# Side-chain edits in a minibinder against an ESAT-6-like protein

Target, an ESAT-6-like protein: MAGQFRVTEDELTKLSGDISTVNGQLQGEIRRLNGVIDQIAGGWQGQAAQSYRQLQERWNADAKRMSDILNDIKEAVDSTRSNYSASEEQQNSEISKIMSDFG

Starting minibinder, 63 residues: SRLEIDEEQDDLARMFLDSDSKEEKKEIIKRFRKVVKKAEKENSFLADLGKIVLLAMIVLHNN

Predicted starting complex, target first:
């Protein structure tokens, strides 16, 4: 019998927390980058400044999109944790019964 | 620090969440693994982000 990939409830909770942590780090890095770009481009005018601002807008949009994706992934993990806990207990009971029959 | 959001990472992650096909999800995970491997050579934050997403995909796919 091929083994199933199994993750404990505690490991799912840690994964959910790690997703939240990296999302927070993403937001922090975007704020820092925006600050740097504002310093570099803030005194400029013309096409060079416009190019930096367009890059900045793209980064902010990309960061928001990834943040939204991370939140959706976290929600899926949290939902799986709830379902996994119920399924894990049911599967463990069945495995124990089978092992008892052979023993 | 150079923060670059890889458009392919974003696209693959969204495709995974939207897919109803276990075979399609398996292929998306395979492609995402390659993107993360590429990021490891170039951007440590993007690589760390990608590794966490990849682990979540594997967990979701197998459960």
């Amino acid at each position: 019998m091929a083994g199933q990939f199994r993750v404990t409830e505690d490991e799912l909770t840690k994964l959910s927390g790690d997703i939240s942590t990296v999302n927070g780090q993403l937001q922090g890095e975007i704020r820092r980058l925006n600050g740097v770009i504002d310093q570099i481009a803030g005194g400029w005018q013309g096409q060079a400044a416009q190019s930096y601002r367009q890059l900045q807008e793209r980064w902010n949009a990309d960061a928001k999109r990834m943040s939204d994706i991370l939140n959706d992934i976290k929600e899926a993990v949290d939902s799986t944790r709830s379902n996994y806990s119920a399924s894990e207990e049911q599967q463990n009971s069945e495995i124990s019964k089978i092992m008892s029959d052979f023993g | 620090s150079r923060l670059e959001i890889d458009e392919e990472q974003d696209d693959l992650a969204r495709m995974f969440l939207d897919s109803d096909s276990k075979e399609e999800k398996k292929e998306i995970i395979k492609r995402f693994r390659k993107v993360v491997k590429k990021a490891e050579k170039e951007n440590s934050f993007l690589a760390d982000l990608g590794k966490i997403v990849l682990l979540a995909m594997i967990v979701l796919h197998n459960n």

The site lies on the target's helices, where hydrophobic residues such as L15, V22, L26, M66, I69 and I73 sit alongside charged ones such as D18, R65 and D72. The binder meets this surface with its helices 1 and 3. All structures and effects described here are computational predictions, not measurements. Each mutant is built on and compared with the current lead, initially the starting design.

## 1. F45I

Binder F45, in helix 3, rests against target Q25 and L26. The F45I substitution reduces predicted affinity. The mutant cannot be placed reliably on the target, so its contacts are unknown, but a smaller, branched side chain may be a poor replacement for the flat ring.

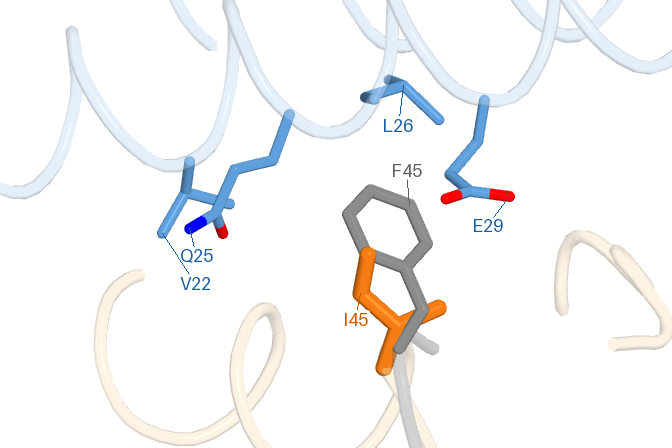
F45I, with the old side chain in gray, the new one in orange, and target V22, Q25, L26 and E29 in blue. Each close-up shows one of several predicted models, with close polar atoms joined by dashes; the discussion ignores those that don't recur across predictions.

## 2. L60P

Binder L60, late in helix 3, contacts target A76 and V77. The L60P variant is predicted to bind less tightly than the current lead. No dependable binding geometry emerges. Proline lacks the backbone NH needed for helical hydrogen bonding and probably disturbs the end of the helix.

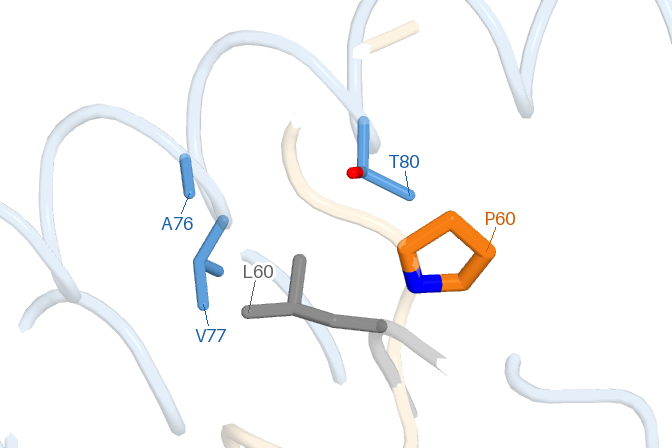
L60P overlaid on the earlier design's pose, near target A76, V77 and T80.

## 3. F45L

Leucine replaces the binder ring that lies against target Q25 and L26. The F45L change decreases modelled affinity, and the placement is again uncertain. Since both leucine and isoleucine fall short, hydrophobicity alone seems insufficient here.

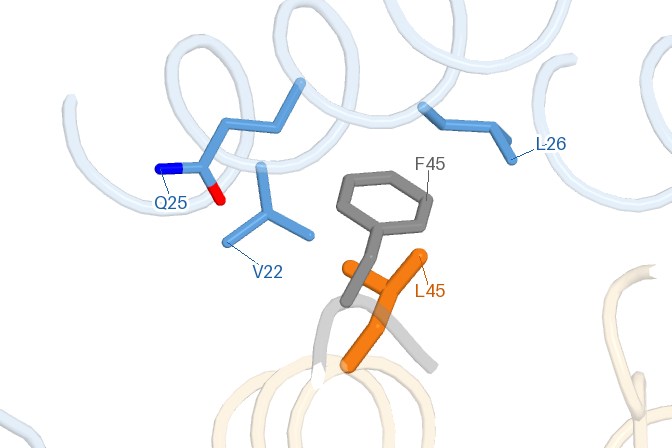
F45L beside target V22, Q25 and L26.

## 4. D10I/D48K

Binder D10, in helix 1, forms a salt bridge with target R65 and also touches M66 and I69. Binder D48, in helix 3, has no consistent partner. If D10I/D48K is introduced, binding is expected to improve.

I10 gives up the salt bridge but fits against target D62, R65, M66 and I69, while K48 hydrogen-bonds to target Q25. Elsewhere, binder L55 reaches target I98, and binder E7 approaches the like-charged target D62. Isoleucine plausibly suits its partly nonpolar surroundings better than aspartate, although the two edits' contributions cannot be separated. Both are carried forward.

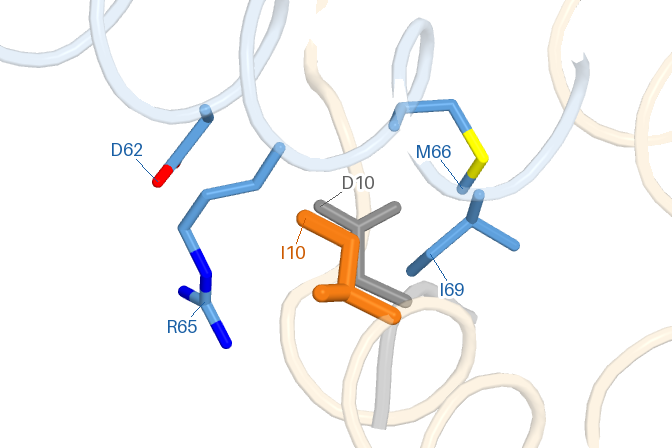
D10I among target D62, R65, M66 and I69.

## 5. L55R

In the current lead, binder L55 on helix 3 contacts target L15, I95, I98 and M99. The model suggests that L55R leaves affinity higher than before. R55 keeps the L15 contact and trades the others for a salbridge-forming reach to target D18. Arginine probably fits because its aliphatic stem can cover the leucine while its charged tip pairs with the acid. This mutant becomes the current lead.

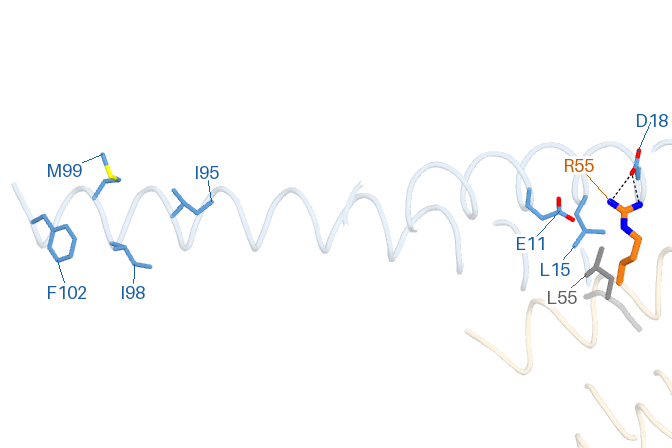
L55R with target L15, D18, I95, I98 and M99.

## 6. A56L

Binder A56, in helix 3, sits against target L15. The predicted effect of A56L is to weaken binding greatly. The complex is too uncertain to yield contacts, but a likely explanation is that the space holding alanine's methyl group cannot accommodate leucine.

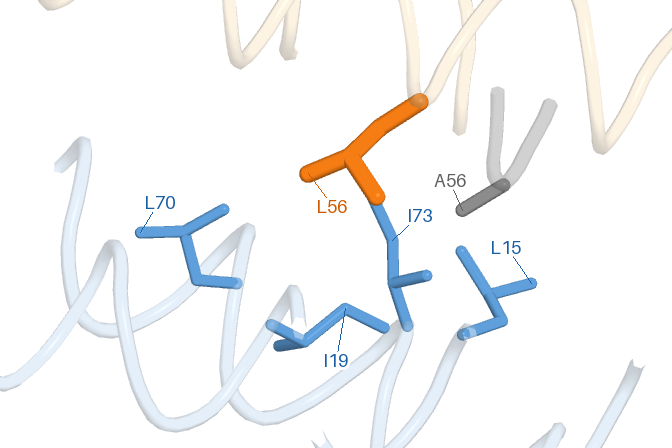
A56L with target L15, I19, L70 and I73.

## 7. R14K/I52F

Binder R14, in helix 1, touches target I69 and forms a salt bridge with D72. Binder I52, in helix 3, lies against target D18, I19 and V22. The R14K/I52F substitutions sharply reduce predicted affinity.

K14 loses the bridge and only grazes I69. F52 adds a contact with target L15, but binder F45 and L49 lose target V22, and binder K48 loses its hydrogen bond. The larger ring may wedge helix 3 away, though either edit could be responsible.

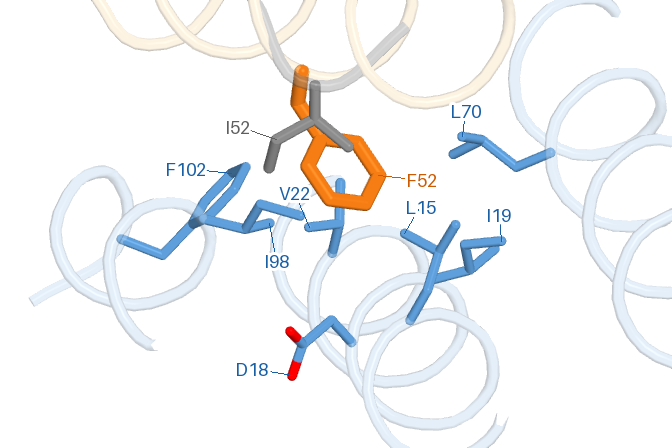
I52F with target L15, D18, I19 and V22.

## 8. S1N/F45M

Binder S1, in the terminal loop, makes no lasting target contact, while F45 now covers target V22, Q25 and L26. The S1N/F45M variant is computed to bind far less tightly than the current lead. N1 remains unengaged, M45 keeps only Q25, the binder shifts, and its L49 loses target M66. Removal of the ring is the likelier cause, given the earlier single edits at position 45.

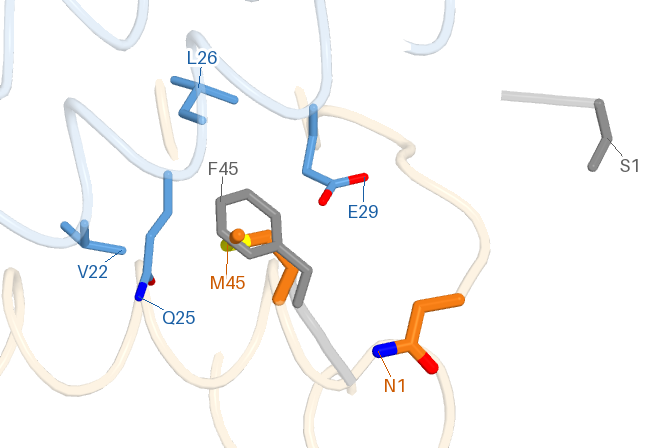
The S1N/F45M edits, with target V22, Q25, L26 and E29.

## 9. F45Y/V59F

On helix 3, binder F45 contacts target V22, Q25 and L26, and binder V59 contacts target L15. The F45Y/V59F change greatly decreases modelled affinity. No reliable arrangement of the complex is available to explain this. The added hydroxyl at 45, the added bulk at 59, or both may be poorly accommodated.

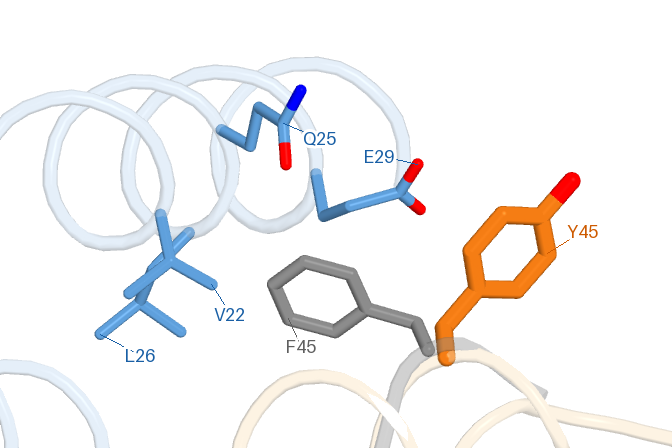
F45Y overlaid on the earlier design's pose, near target V22, Q25, L26 and E29.

## 10. D11F

Binder D11, in helix 1, forms a salt bridge with target R65. If D11F is introduced, binding is expected to stay about the same. F11 finds no stable partner, which suggests that the lost bridge contributes little, as is common for ion pairs exposed to water. The edit is not kept.

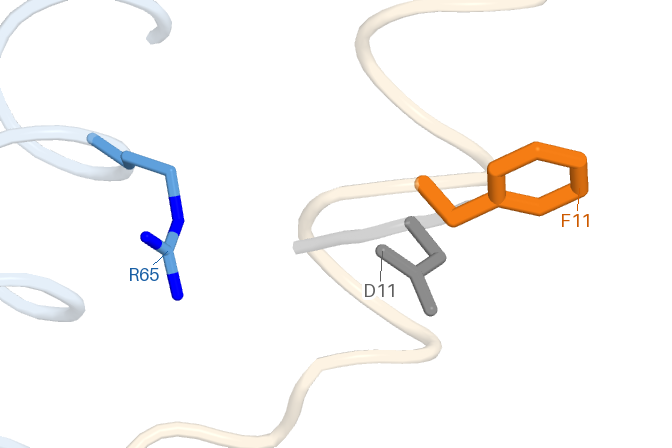
D11F beside target R65.

## 11. R55M

Binder R55 touches target L15 and pairs with target D18. The model suggests that R55M leaves affinity lower than before. M55 preserves the L15 contact but has no charge to offer D18, so the missing salt bridge is a plausible cause.

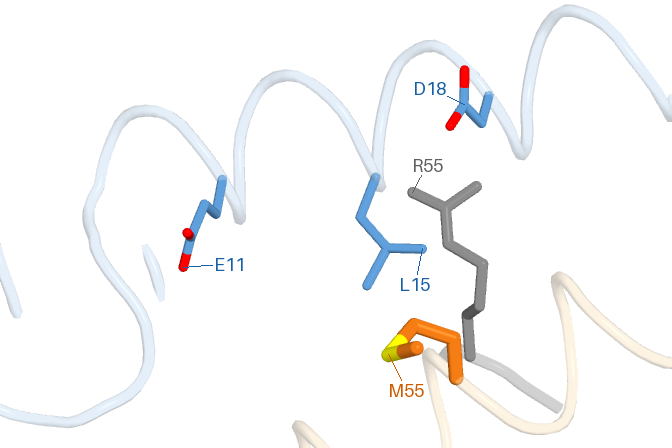
R55M with target E11, L15 and D18.

## 12. R55P

Proline replaces the same binder arginine, which spans target L15 and D18. The computed effect of R55P is to weaken binding severely. P55 makes no salt bridge and scarcely reaches L15. Strain in helix 3 may explain why the loss exceeds that with methionine.

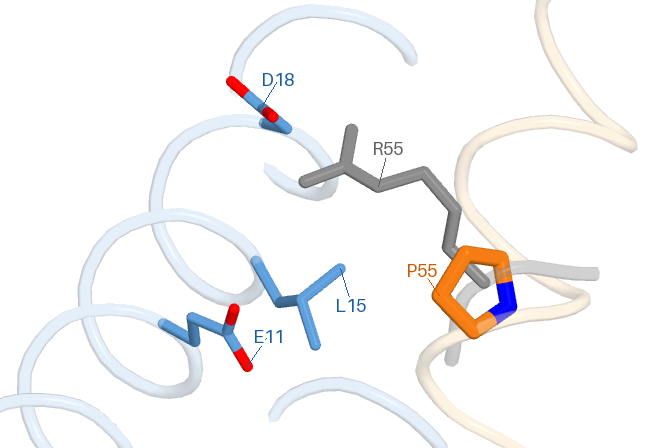
R55P with target E11, L15 and D18.

## 13. D6F

Binder D6, in helix 1, has no persistent contact with the target. The D6F substitution enhances predicted affinity.

F6 settles among target L26, W59, D62, A63 and M66. Binder L3 gains contacts with target R58 and W59, and binder E7 forms a salt bridge with R58, while binder I5 and V53 lose target D62 and I73, respectively. The ring appears to fill a largely hydrophobic patch that aspartate leaves unused. D6F joins the current lead.

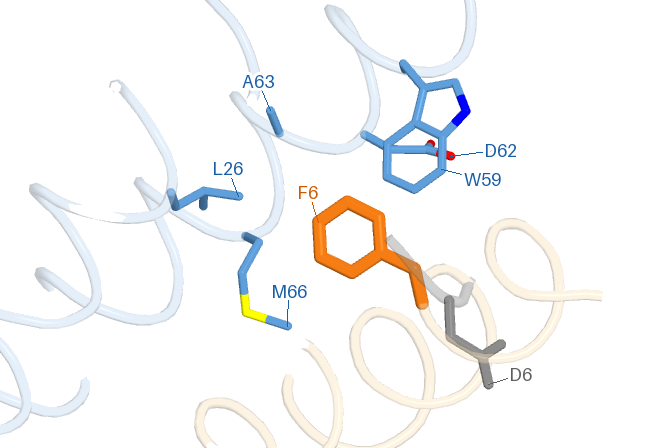
D6F among target L26, W59, D62, A63 and M66.

## 14. L17M

Binder L17, in helix 1, rests on target I69 and I73. The L17M variant is predicted to bind about as tightly as the current lead. M17 contacts target D72 and I73, and binder F6 loses target W59. A similarly sized nonpolar chain seems to serve about equally well, and leucine is retained.

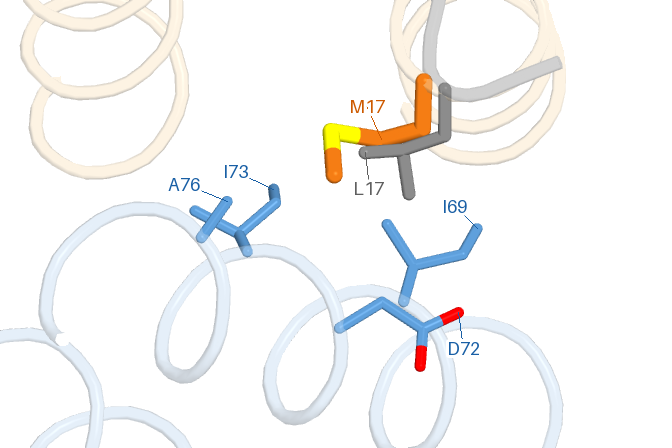
L17M with target I69, D72, I73 and A76.

## 15. E7W/R14Y

On helix 1, binder E7 pairs with target R58 and lies against the like-charged D62, while binder R14 touches target I69 and pairs with D72. The E7W/R14Y change strongly decreases computed affinity.

W7 contacts R58 and D62 and hydrogen-bonds to the latter, whereas Y14 merely brushes target R65 and I69. Losing both salt bridges may outweigh the new contacts, but neither edit is tested alone.

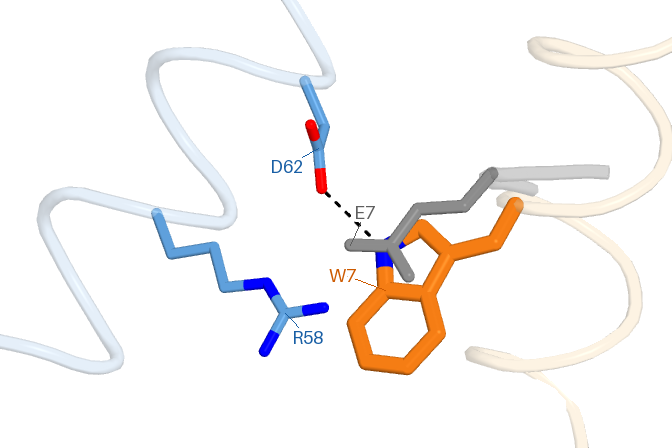
E7W beside target R58 and D62.

## 16. F6S

Binder F6 occupies the patch formed by target L26, W59, D62, A63 and M66. If F6S is introduced, binding is expected to suffer.

S6 holds no regular target contact. Binder L3 exchanges target R58 for E29 and I30, binder I5 touches target D62 in place of binder E7, and binder L17 loses target I69. Like aspartate, serine is probably too small and polar to fill the patch.

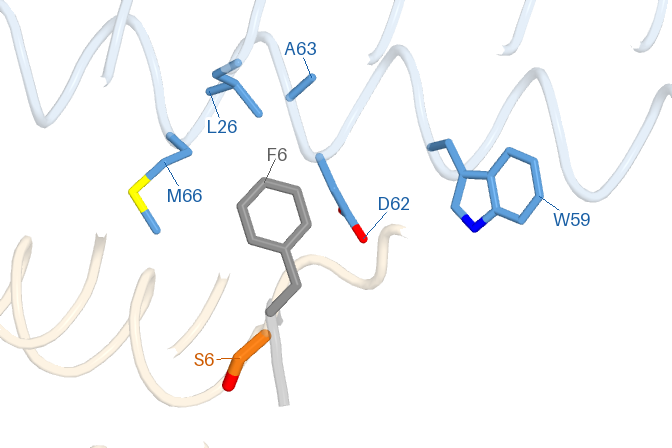
F6S among target L26, W59, D62, A63 and M66.

## 17. L3F/R14F

Binder L3, early in helix 1, contacts target R58 and W59, and binder R14 engages target I69 and D72. The model suggests that L3F/R14F leaves affinity roughly where it was.

F3 lies against target L55 and W59, while F14 loses the salt bridge and only skims I69. Either that bridge is dispensable or F3 compensates for it. Neither edit is kept.

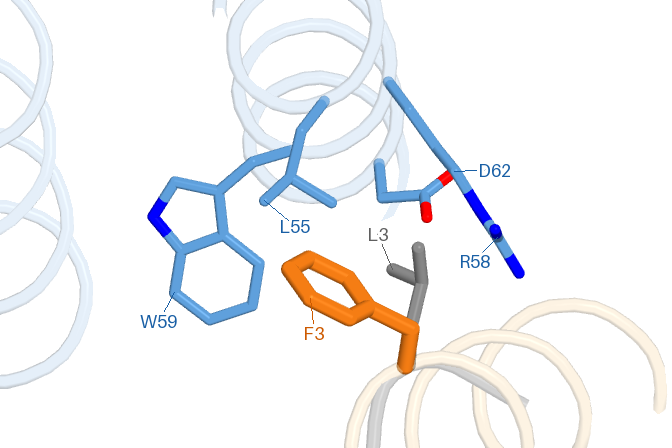
L3F with target L55, R58, W59 and D62.

## 18. D11E/R55L

Binder D11 pairs with target R65, and binder R55 contacts target L15 and pairs with D18. The predicted effect of D11E/R55L is to leave binding essentially as it is.

Binder E11 has no steady partner, and binder L55 keeps only L15. The contacts do not explain this result, given arginine's earlier advantage over leucine, so the D18 bridge may matter less in this background. The current lead stands.

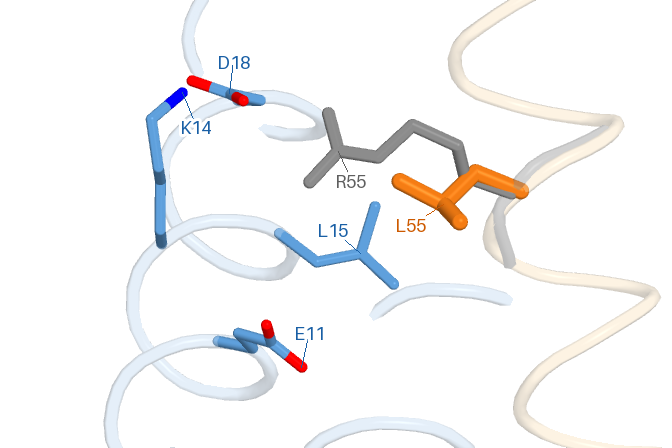
R55L with target E11, K14, L15 and D18.

## The best design and what the target favors

The best design carries D6F/D10I/D48K/L55R and is predicted to bind far better than the starting design.

Final sequence: SRLEIFEEQIDLARMFLDSDSKEEKKEIIKRFRKVVKKAEKENSFLAKLGKIVLRAMIVLHNN

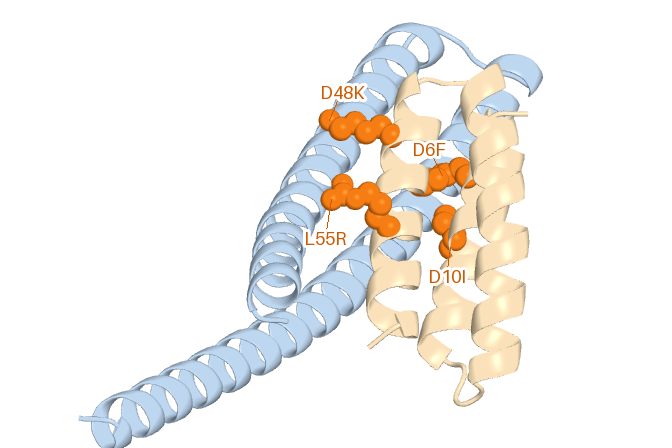
The final complex, with the target in pale blue, the binder in pale orange, and side chains that differ from the start as orange spheres.

The predictions favor a hydrophobic face anchored by two binder phenylalanines: F6 near target W59 and M66, and F45 over target V22, Q25 and L26. Binder I10, L17, L49, I52, V59 and L60 extend this face with aliphatic side chains, and a small alanine at 56 suits the approach to target L15.

Around that face, they favor complementary polar groups: binder K48 toward target Q25, tested only together with I10, and binder R55 toward target D18, whose benefit appears to depend on context. The salt bridge from binder D11 seems optional, and position 17 tolerates methionine.

The predictions argue against proline in helix 3, small polar residues at 6, aliphatic replacements at 45 and extra bulk at 56. On the less direct evidence of paired edits, they also disfavor aromatic rings at 52 or 59 and giving up the salt bridges of binder E7 and R14 together.